Fitting a nanobody to a pentatricopeptide repeat protein

A surface that mixes oily and charged side chains asks two things of a binder: cover the hydrophobic patches, and offer polar partners to any charges it cuts off from water. That is the problem posed by this largely helical site on a pentatricopeptide repeat-containing protein from Brassicaceae.

The target sequence: MVDGWCKEGEIELAMSCVARMYEDEKDPDVVTYTSLIHGLCASGRPSEVISRWNKMKGRGCCPNEITFMALIQGLCKCGWTSEALVYFREMEEKEMEPDSGVYVSLVSSFC

The starting design, a 113-residue nanobody: QVQLVESGGGLVQPGRSLRLSCAASGYILRHRSSAWYRQAPGKQRELVASILRIGLPLYADSVKGRFTISRDNGKNTVYLQMNSLKPEDTAVYYCNVGSPEYWGQGTQVTVSS

In silico complex, binder last:
């Protein structure tokens, strides 16, 4: 169901839902943020991903390992490898363990 | 508390080699990624190489095949071996670790005839 949101038109609907939740003083859960990050990266919109990430953290939502991996892999796919490394280091400092897909993405992005 | 001390820079002719060192204190390198960045006059600071905590090295396209990043966990030091140096490698080289990041004070590398 959440992967169906990742298409461009459904991404705009998801962003509208998140905006409405903020207006209602509610925070989206981590699953919702992860799906939004995945969709925006797949749509080639990495700057919006970073903006949304900063907003999520500014509202106190704590990304989990899946959220970090989605961000890093998505930025690598968009060619934003230096930014992906910034978040990879944050993941390390939080004692989170990346899976092999993150390492493959980082290697592929630099090759 | 965290200190990064870069060394090994200097003035060299094109085609020569230099080895940069970054000795860390207050931060244990074996469990974290380390990186070398450089900044040439009038340019943005750019990533040169990174070594991930599992030992996997990553390189910018401009230095692949010429530079090698490595880490000596016993000395808590990360190195950058720079071979076949070119004038465009001229920059201040910085060691970088952490999030939020810590930076060394930099070491100048000048490649000139």
């Amino acid at each position: 169901m959440v992967d169906g949101w990742c298409k461009e038109g459904e991404i705009e609907l998801a962003m509208s839902c998140v905006a409405r939740m903020y207006e209602d003083e509610k925070d989206p859960d981590v699953v919702t943020y992860t799906s939004l990050i995945h969709g925006l990266c797949a749509s080639g919109r990495p700057s919006e991903v970073i903006s949304r990430w900063n907003k999520m953290k500014g509202r106190g939502c704590c990304p989990n390992e899946i959220t970090f991996m989605a961000l890093i892999q998505g930025l690598c796919k968009c060619g934003w490898t230096s930014e992906a490394l910034v978040y990879f280091r944050e993941m390390e400092e939080k004692e989170m363990e990346p899976d092999s897909g993150v390492y493959v993405s980082l290697v592929s992005s630099f090759c | 508390q965290v200190q990064l001390v870069e060394s090994g820079g200097g003035l060299v002719q094109p085609g020569r080699s230099l080895r940069l060192s970054c000795a860390a204190s207050g931060y244990i390198l074996r469990h974290r990624s380390s990186a070398w960045y450089r900044q040439a006059p009038g340019k943005q600071r750019e990533l040169v190489a990174s070594i991930l905590r599992i030992g996997l090295p990553l390189y910018a396209d401009s230095v692949k095949g010429r530079f090698t990043i490595s880490r000596d966990n016993g000395k808590n030091t990360v190195y950058l071996q720079m071979n076949s140096l070119k004038p465009e490698d001229t920059a201040v080289y910085y060691c970088n670790v952490g999030s939020p990041e810590y930076w060394g004070q930099g070491t100048q590398v000048t490649v000139s005839s």

Every structure and outcome here is computed, and none is measured. Numbering runs sequentially along each chain, with no antibody scheme, and residues belong to the nanobody unless identified as the target's.

The first candidate combines Y27Q and L58D. Tyr27 in CDR1 hydrogen-bonds to target Glu93, while Leu58 in CDR2 rests against target Val107 and Phe110. Here's the takeaway: predicted binding deteriorates sharply from the start. The model finds no reliable placement, plausibly because aspartate brings a charge to an oily patch, though the loss of Tyr27 may also matter.

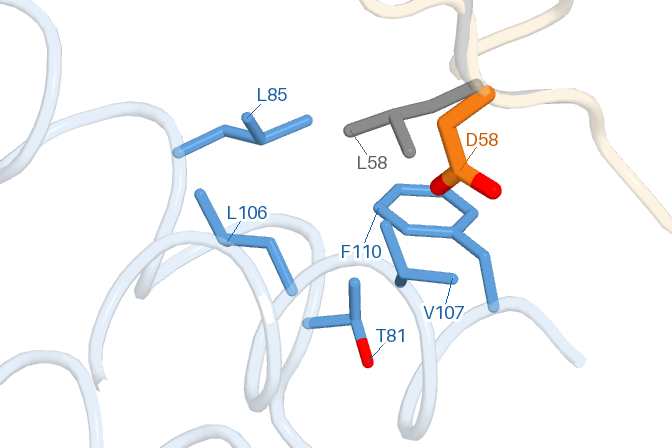
L58D overlaid on the earlier pose near target Val107 and Phe110, with the old side chain gray, the new one orange and target residues blue. In every panel, a dashed line is a polar contact in that particular model; a bond that most other predictions lack is treated as absent in the text.

Next come S99Y and P100L in CDR3. Ser99 lies against target Arg89, Glu90 and Glu93, and Pro100 makes no consistent contact. Per the model, binding moves upward relative to the starting design, so both substitutions carry forward. Tyr99 keeps those neighbors and adds a backbone hydrogen bond to target Arg89, while Leu100 reaches target Val86. Ser33 and Asn96 also gain hydrogen bonds to that arginine, though Ser33 loses its backbone bond to target Glu92. The new hydrophobic contact may help, but neither substitution is tested alone.

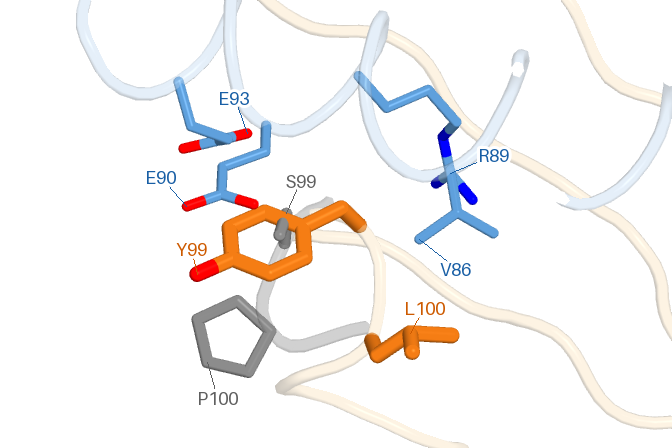
S99Y and P100L beside target Val86, Arg89, Glu90 and Glu93.

Y59M and Y99N replace a CDR2 tyrosine that grazes target Phe110 and the new tyrosine beside target Arg89, Glu90 and Glu93. In our computational screen, the pair is predicted to strengthen binding, making this the best design so far. Met59 remains peripheral, while Asn99 contacts target Val86 and Arg89 and hydrogen-bonds to the valine's backbone. Ser33 recovers its lost bond, and Lys64 gains one to the backbone of target Cys111. A smaller polar residue may suit position 99, although Met59 could contribute.

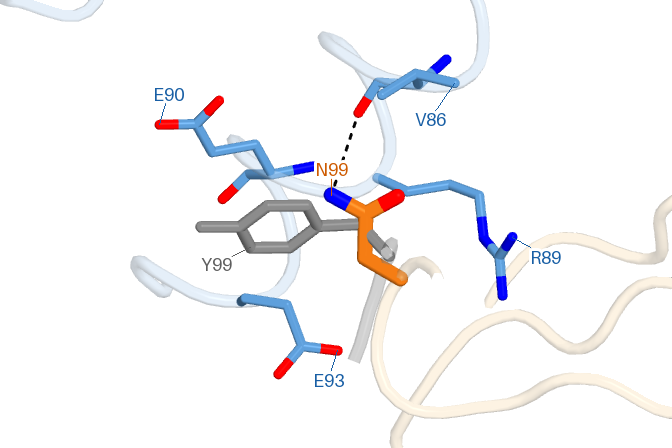
Y99N beside target Val86, Arg89, Glu90 and Glu93.

N96W changes a CDR3 asparagine that hydrogen-bonds to target Arg89. In this variant, the modelled bond with the target is much weaker than in the best design so far. No dependable pose emerges, and Asn96 stays. Tryptophan lacks asparagine's hydrogen-bond-accepting side-chain oxygen and probably crowds the arginine.

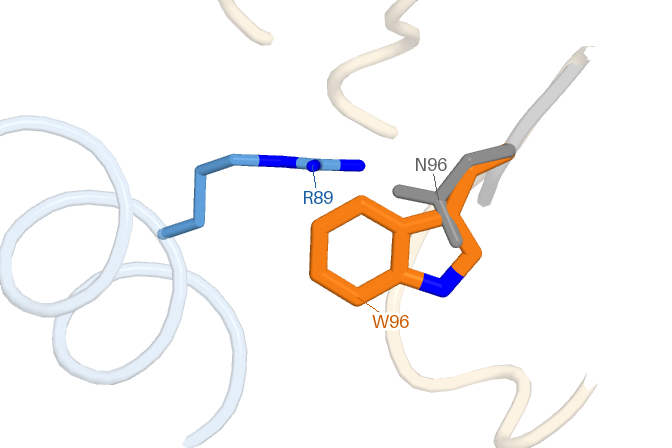
N96W overlaid on the earlier pose beside target Arg89.

Another candidate pairs S34M in CDR1 with L52Y in CDR2. Ser34 only brushes target Arg89, while Leu52 nestles against target Phe88 and Tyr103. For this variant, we'd expect binding to be far weaker than in the best design so far. The complex is too uncertain to show new contacts, but both replacements are larger, so crowding is a reasonable guess.

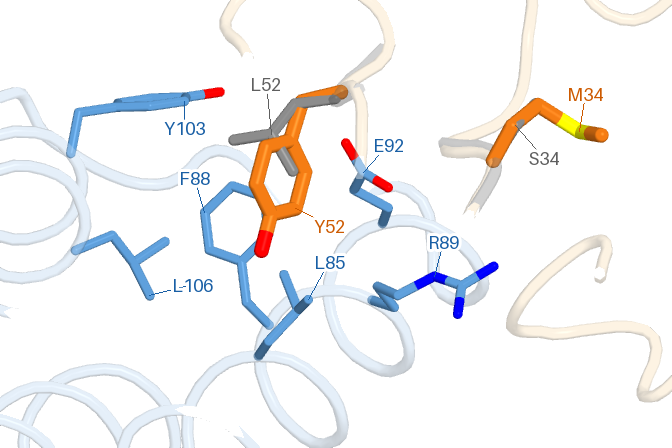
S34M and L52Y overlaid on the earlier pose near target Phe88, Arg89 and Tyr103.

A35I and N96T alter two neighbors of target Arg89: Ala35 in CDR1 touches it lightly, and Asn96 hydrogen-bonds to it. Against the best design so far, the pair is predicted to leave the nanobody a much poorer binder, with no convincing placement. Threonine may be too short to preserve the bond, or branched isoleucine too bulky for the space.

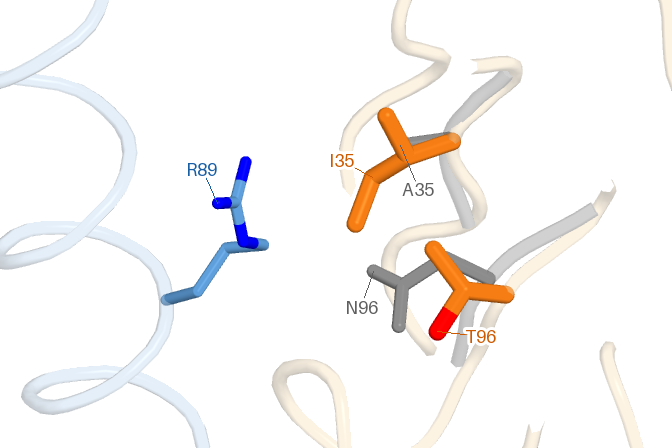
A35I and N96T around target Arg89.

S33Q and S34Q lengthen adjacent CDR1 side chains. Ser33 sits against target Arg89 and hydrogen-bonds to both it and target Glu92, with a further backbone bond to the glutamate. Ser34 just skims the arginine. The takeaway is that predicted binding falls far below that of the best design so far. The model cannot settle on a pose, perhaps because glutamine, although polar, overshoots partners that serine reaches at close range.

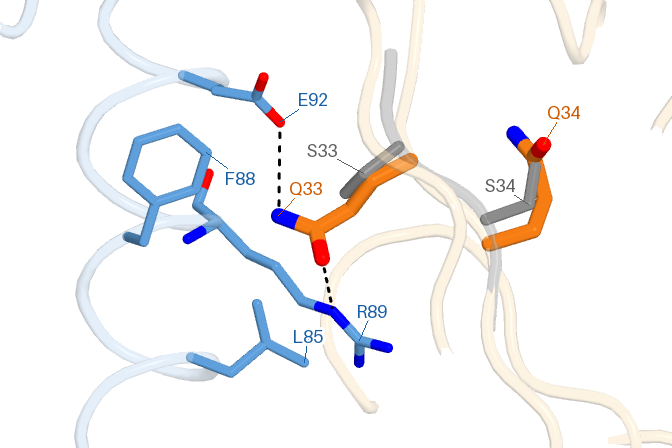
S33Q and S34Q near target Leu85, Phe88, Arg89 and Glu92.

Y27F and S33N come next. Tyr27 now makes only glancing contact with target Glu93, while Ser33 links target Arg89 and Glu92. Per the model, binding moves steeply downward from the best design so far, and no trustworthy pose remains. Even asparagine may be too large at position 33, though the missing tyrosine hydroxyl could share the blame.

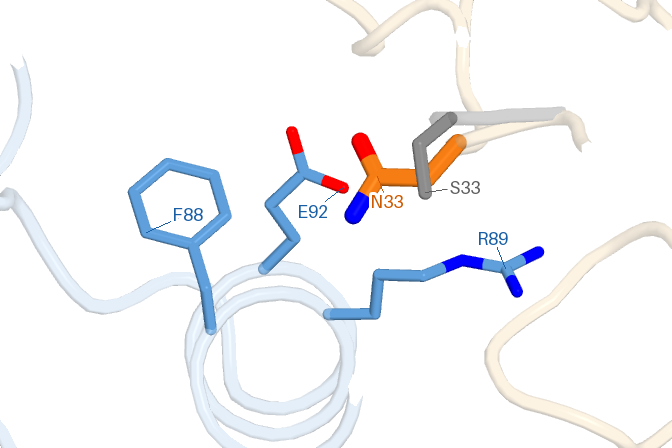
S33N overlaid on the earlier pose near target Phe88, Arg89 and Glu92.

S33K and S34W revisit the two serines, the first bonded to target Arg89 and Glu92, the second at the arginine's edge. In our computational screen, they are predicted to weaken binding greatly compared with the best design so far. The binding geometry is unresolved. Lysine could in principle pair with the glutamate, but added bulk and repulsion from the arginine may outweigh that.

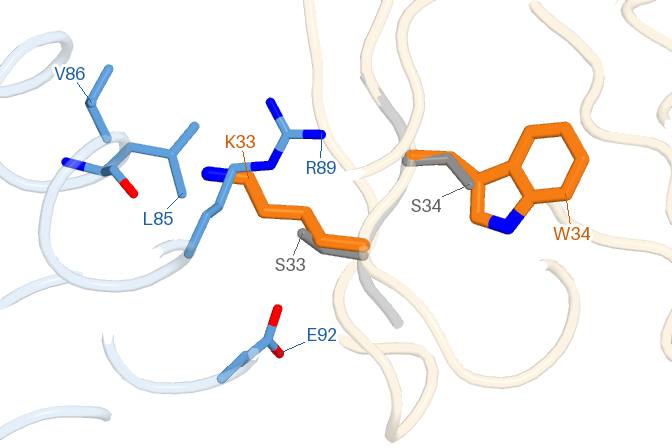
S33K and S34W overlaid on the earlier pose near target Leu85, Val86, Arg89 and Glu92.

S33G removes the hydroxyl between target Arg89 and Glu92, while I54L reshapes a CDR2 side chain that leans on target Tyr103. In this variant, the computed bond with the target is weaker than in the best design so far. Both new residues scarcely reach those partners, and Lys64 loses its bond to target Cys111, although Asn99 gains contact with target Glu90. The milder decline suggests that a gap at position 33 is tolerated better than extra bulk, but I54L clouds the comparison.

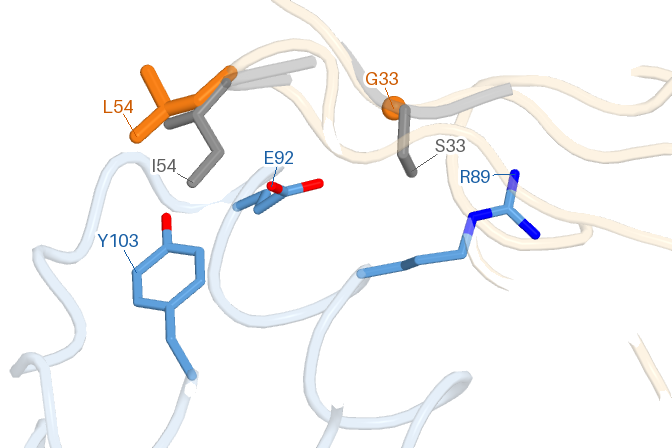
S33G and I54L with target Arg89, Glu92 and Tyr103.

S33R changes only the serine that bridges target Arg89 and Glu92. For this variant, we'd expect far weaker binding than in the best design so far, and the model offers no credible pose. Here position 33 alone is responsible, probably because a long, positive side chain cannot fit beside the target's own arginine.

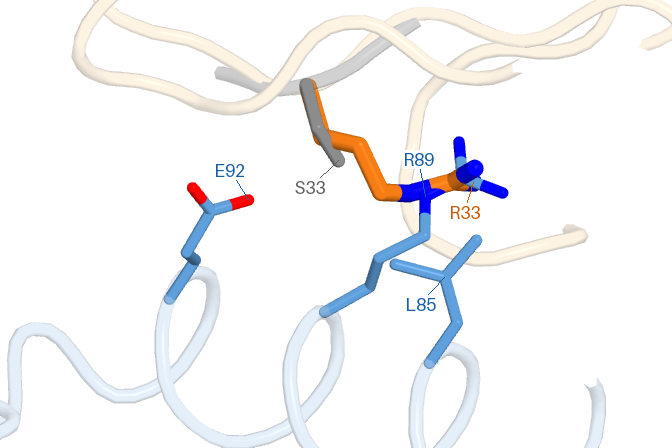
S33R overlaid on the earlier pose near target Leu85, Arg89 and Glu92.

N99S restores the original serine in CDR3, where Asn99 contacts target Val86 and Arg89 and bonds to the valine's backbone. Against the best design so far, it is predicted to make a better binder, and it carries forward. Ser99 keeps that hydrogen bond and lies against target Arg89 and Glu90, while Lys64 loses its bond to target Cys111. The smaller residue may fit more comfortably, but the contacts don't clearly explain the gain.

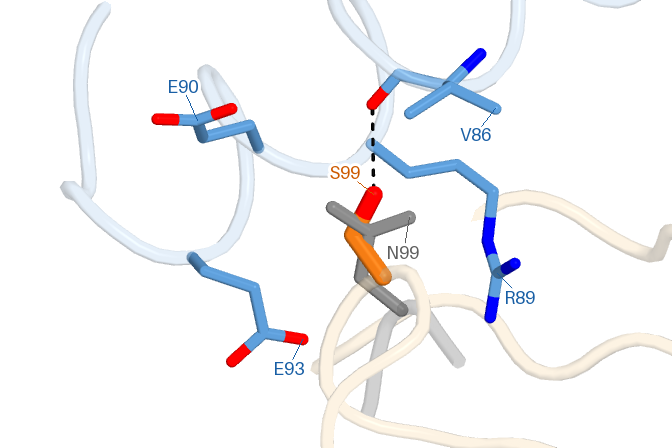
N99S beside target Val86, Arg89, Glu90 and Glu93.

R53H and G98D span two loops. Arg53 in CDR2 makes a backbone hydrogen bond to target Glu92, and Gly98 in CDR3 brushes target Arg89 and Glu93. Here's the takeaway: predicted binding deteriorates severely relative to the best design so far, leaving no reliable pose. Both substitutions shift the nanobody toward negative charge, which may be unwelcome among these glutamates.

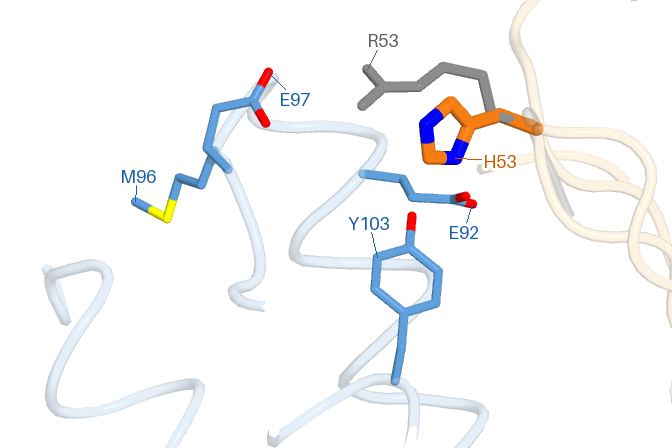
R53H overlaid on the earlier pose near target Glu92, Met96, Glu97 and Tyr103.

L52G and L58M replace two CDR2 leucines, the first covering target Phe88 and Tyr103, the second target Val107 and Phe110. Per the model, binding drops far below that of the best design so far, and the placement becomes uncertain. Glycine probably leaves a hydrophobic cavity, while flexible methionine may not reproduce leucine's fit.

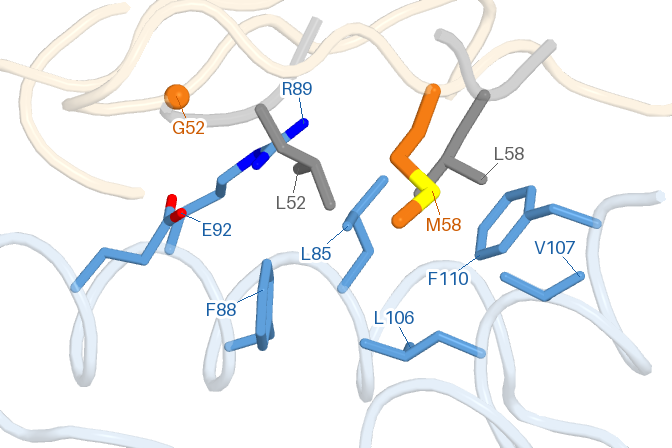
L52G and L58M near target Phe88, Val107 and Phe110.

S99K replaces the serine that bonds to the backbone of target Val86 and contacts target Arg89 and Glu90. In our computational screen, it is predicted to weaken binding markedly against the best design so far. Lys99 touches all three and forms a salt bridge with the glutamate, but it loses the backbone bond and approaches the positive target Lys57. Those costs likely outweigh the new ion pair.

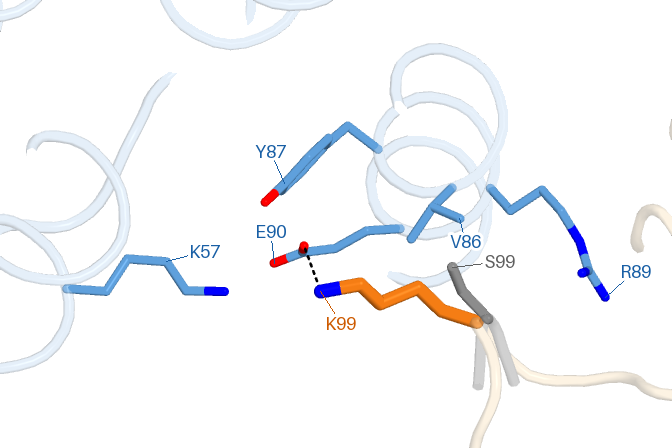
S99K near target Lys57, Val86, Arg89 and Glu90.

Y27N and G98H both sit near target Glu93. Tyr27 hydrogen-bonds to it, while Gly98 grazes it and target Arg89. In this variant, the predicted bond with the target is far weaker than in the best design so far, with no clear pose. Asparagine may fall short of the glutamate, or histidine may disturb a loop that needs glycine's flexibility.

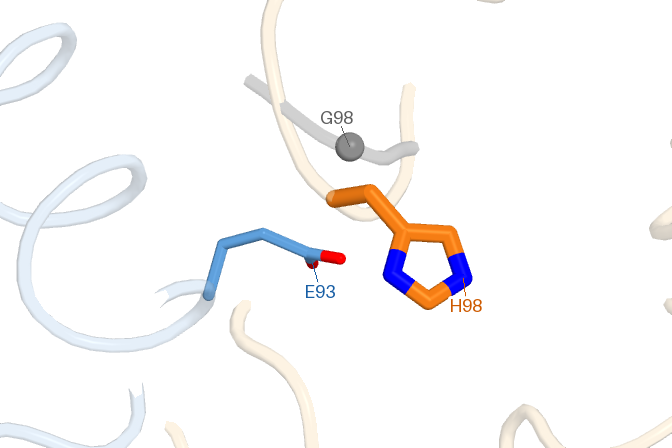
G98H beside target Glu93.

The overall best is the N99S candidate, which differs from the start only by Y59M and P100L. It is predicted to bind far better than the starting design, with moderate confidence in the modelled interface.

Its sequence: QVQLVESGGGLVQPGRSLRLSCAASGYILRHRSSAWYRQAPGKQRELVASILRIGLPLMADSVKGRFTISRDNGKNTVYLQMNSLKPEDTAVYYCNVGSLEYWGQGTQVTVSS

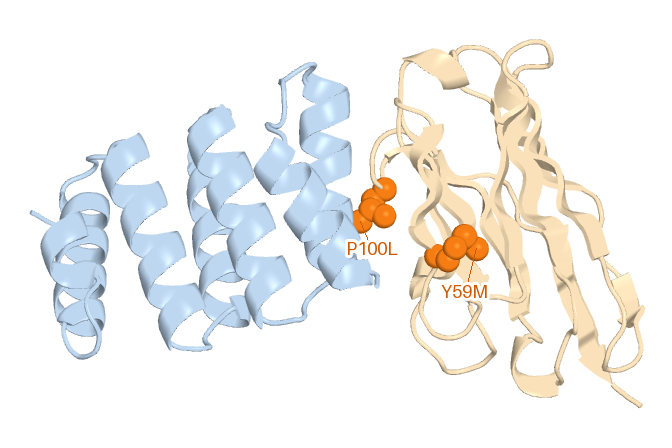
The final complex, with the target pale blue, the nanobody pale orange and the Y59M and P100L side chains as orange spheres.

For this target, the predictions favor hydrophobic coverage beside a close-fitting polar network. Leu47, Leu52, Ile54, Leu56 and Leu58 cover target Leu85, Phe88, Tyr103, Val107 and Phe110. Leu100 extends the coverage to target Val86, though its contribution is never isolated.

Around target Arg89, the predictions favor compact hydrogen-bonding residues: Ser33, Asn96 and Ser99. Arg32 supplies a positive charge for target Glu93 and Glu95, while Tyr27, Arg53 and Lys64 add hydrogen bonds. The single substitutions argue against bulk at position 96 and long, positive side chains at 33 or 99. More tentatively, the paired ones argue against enlarging positions 34, 35 and 98, or putting a charge or a cavity into the hydrophobic CDR2 surface.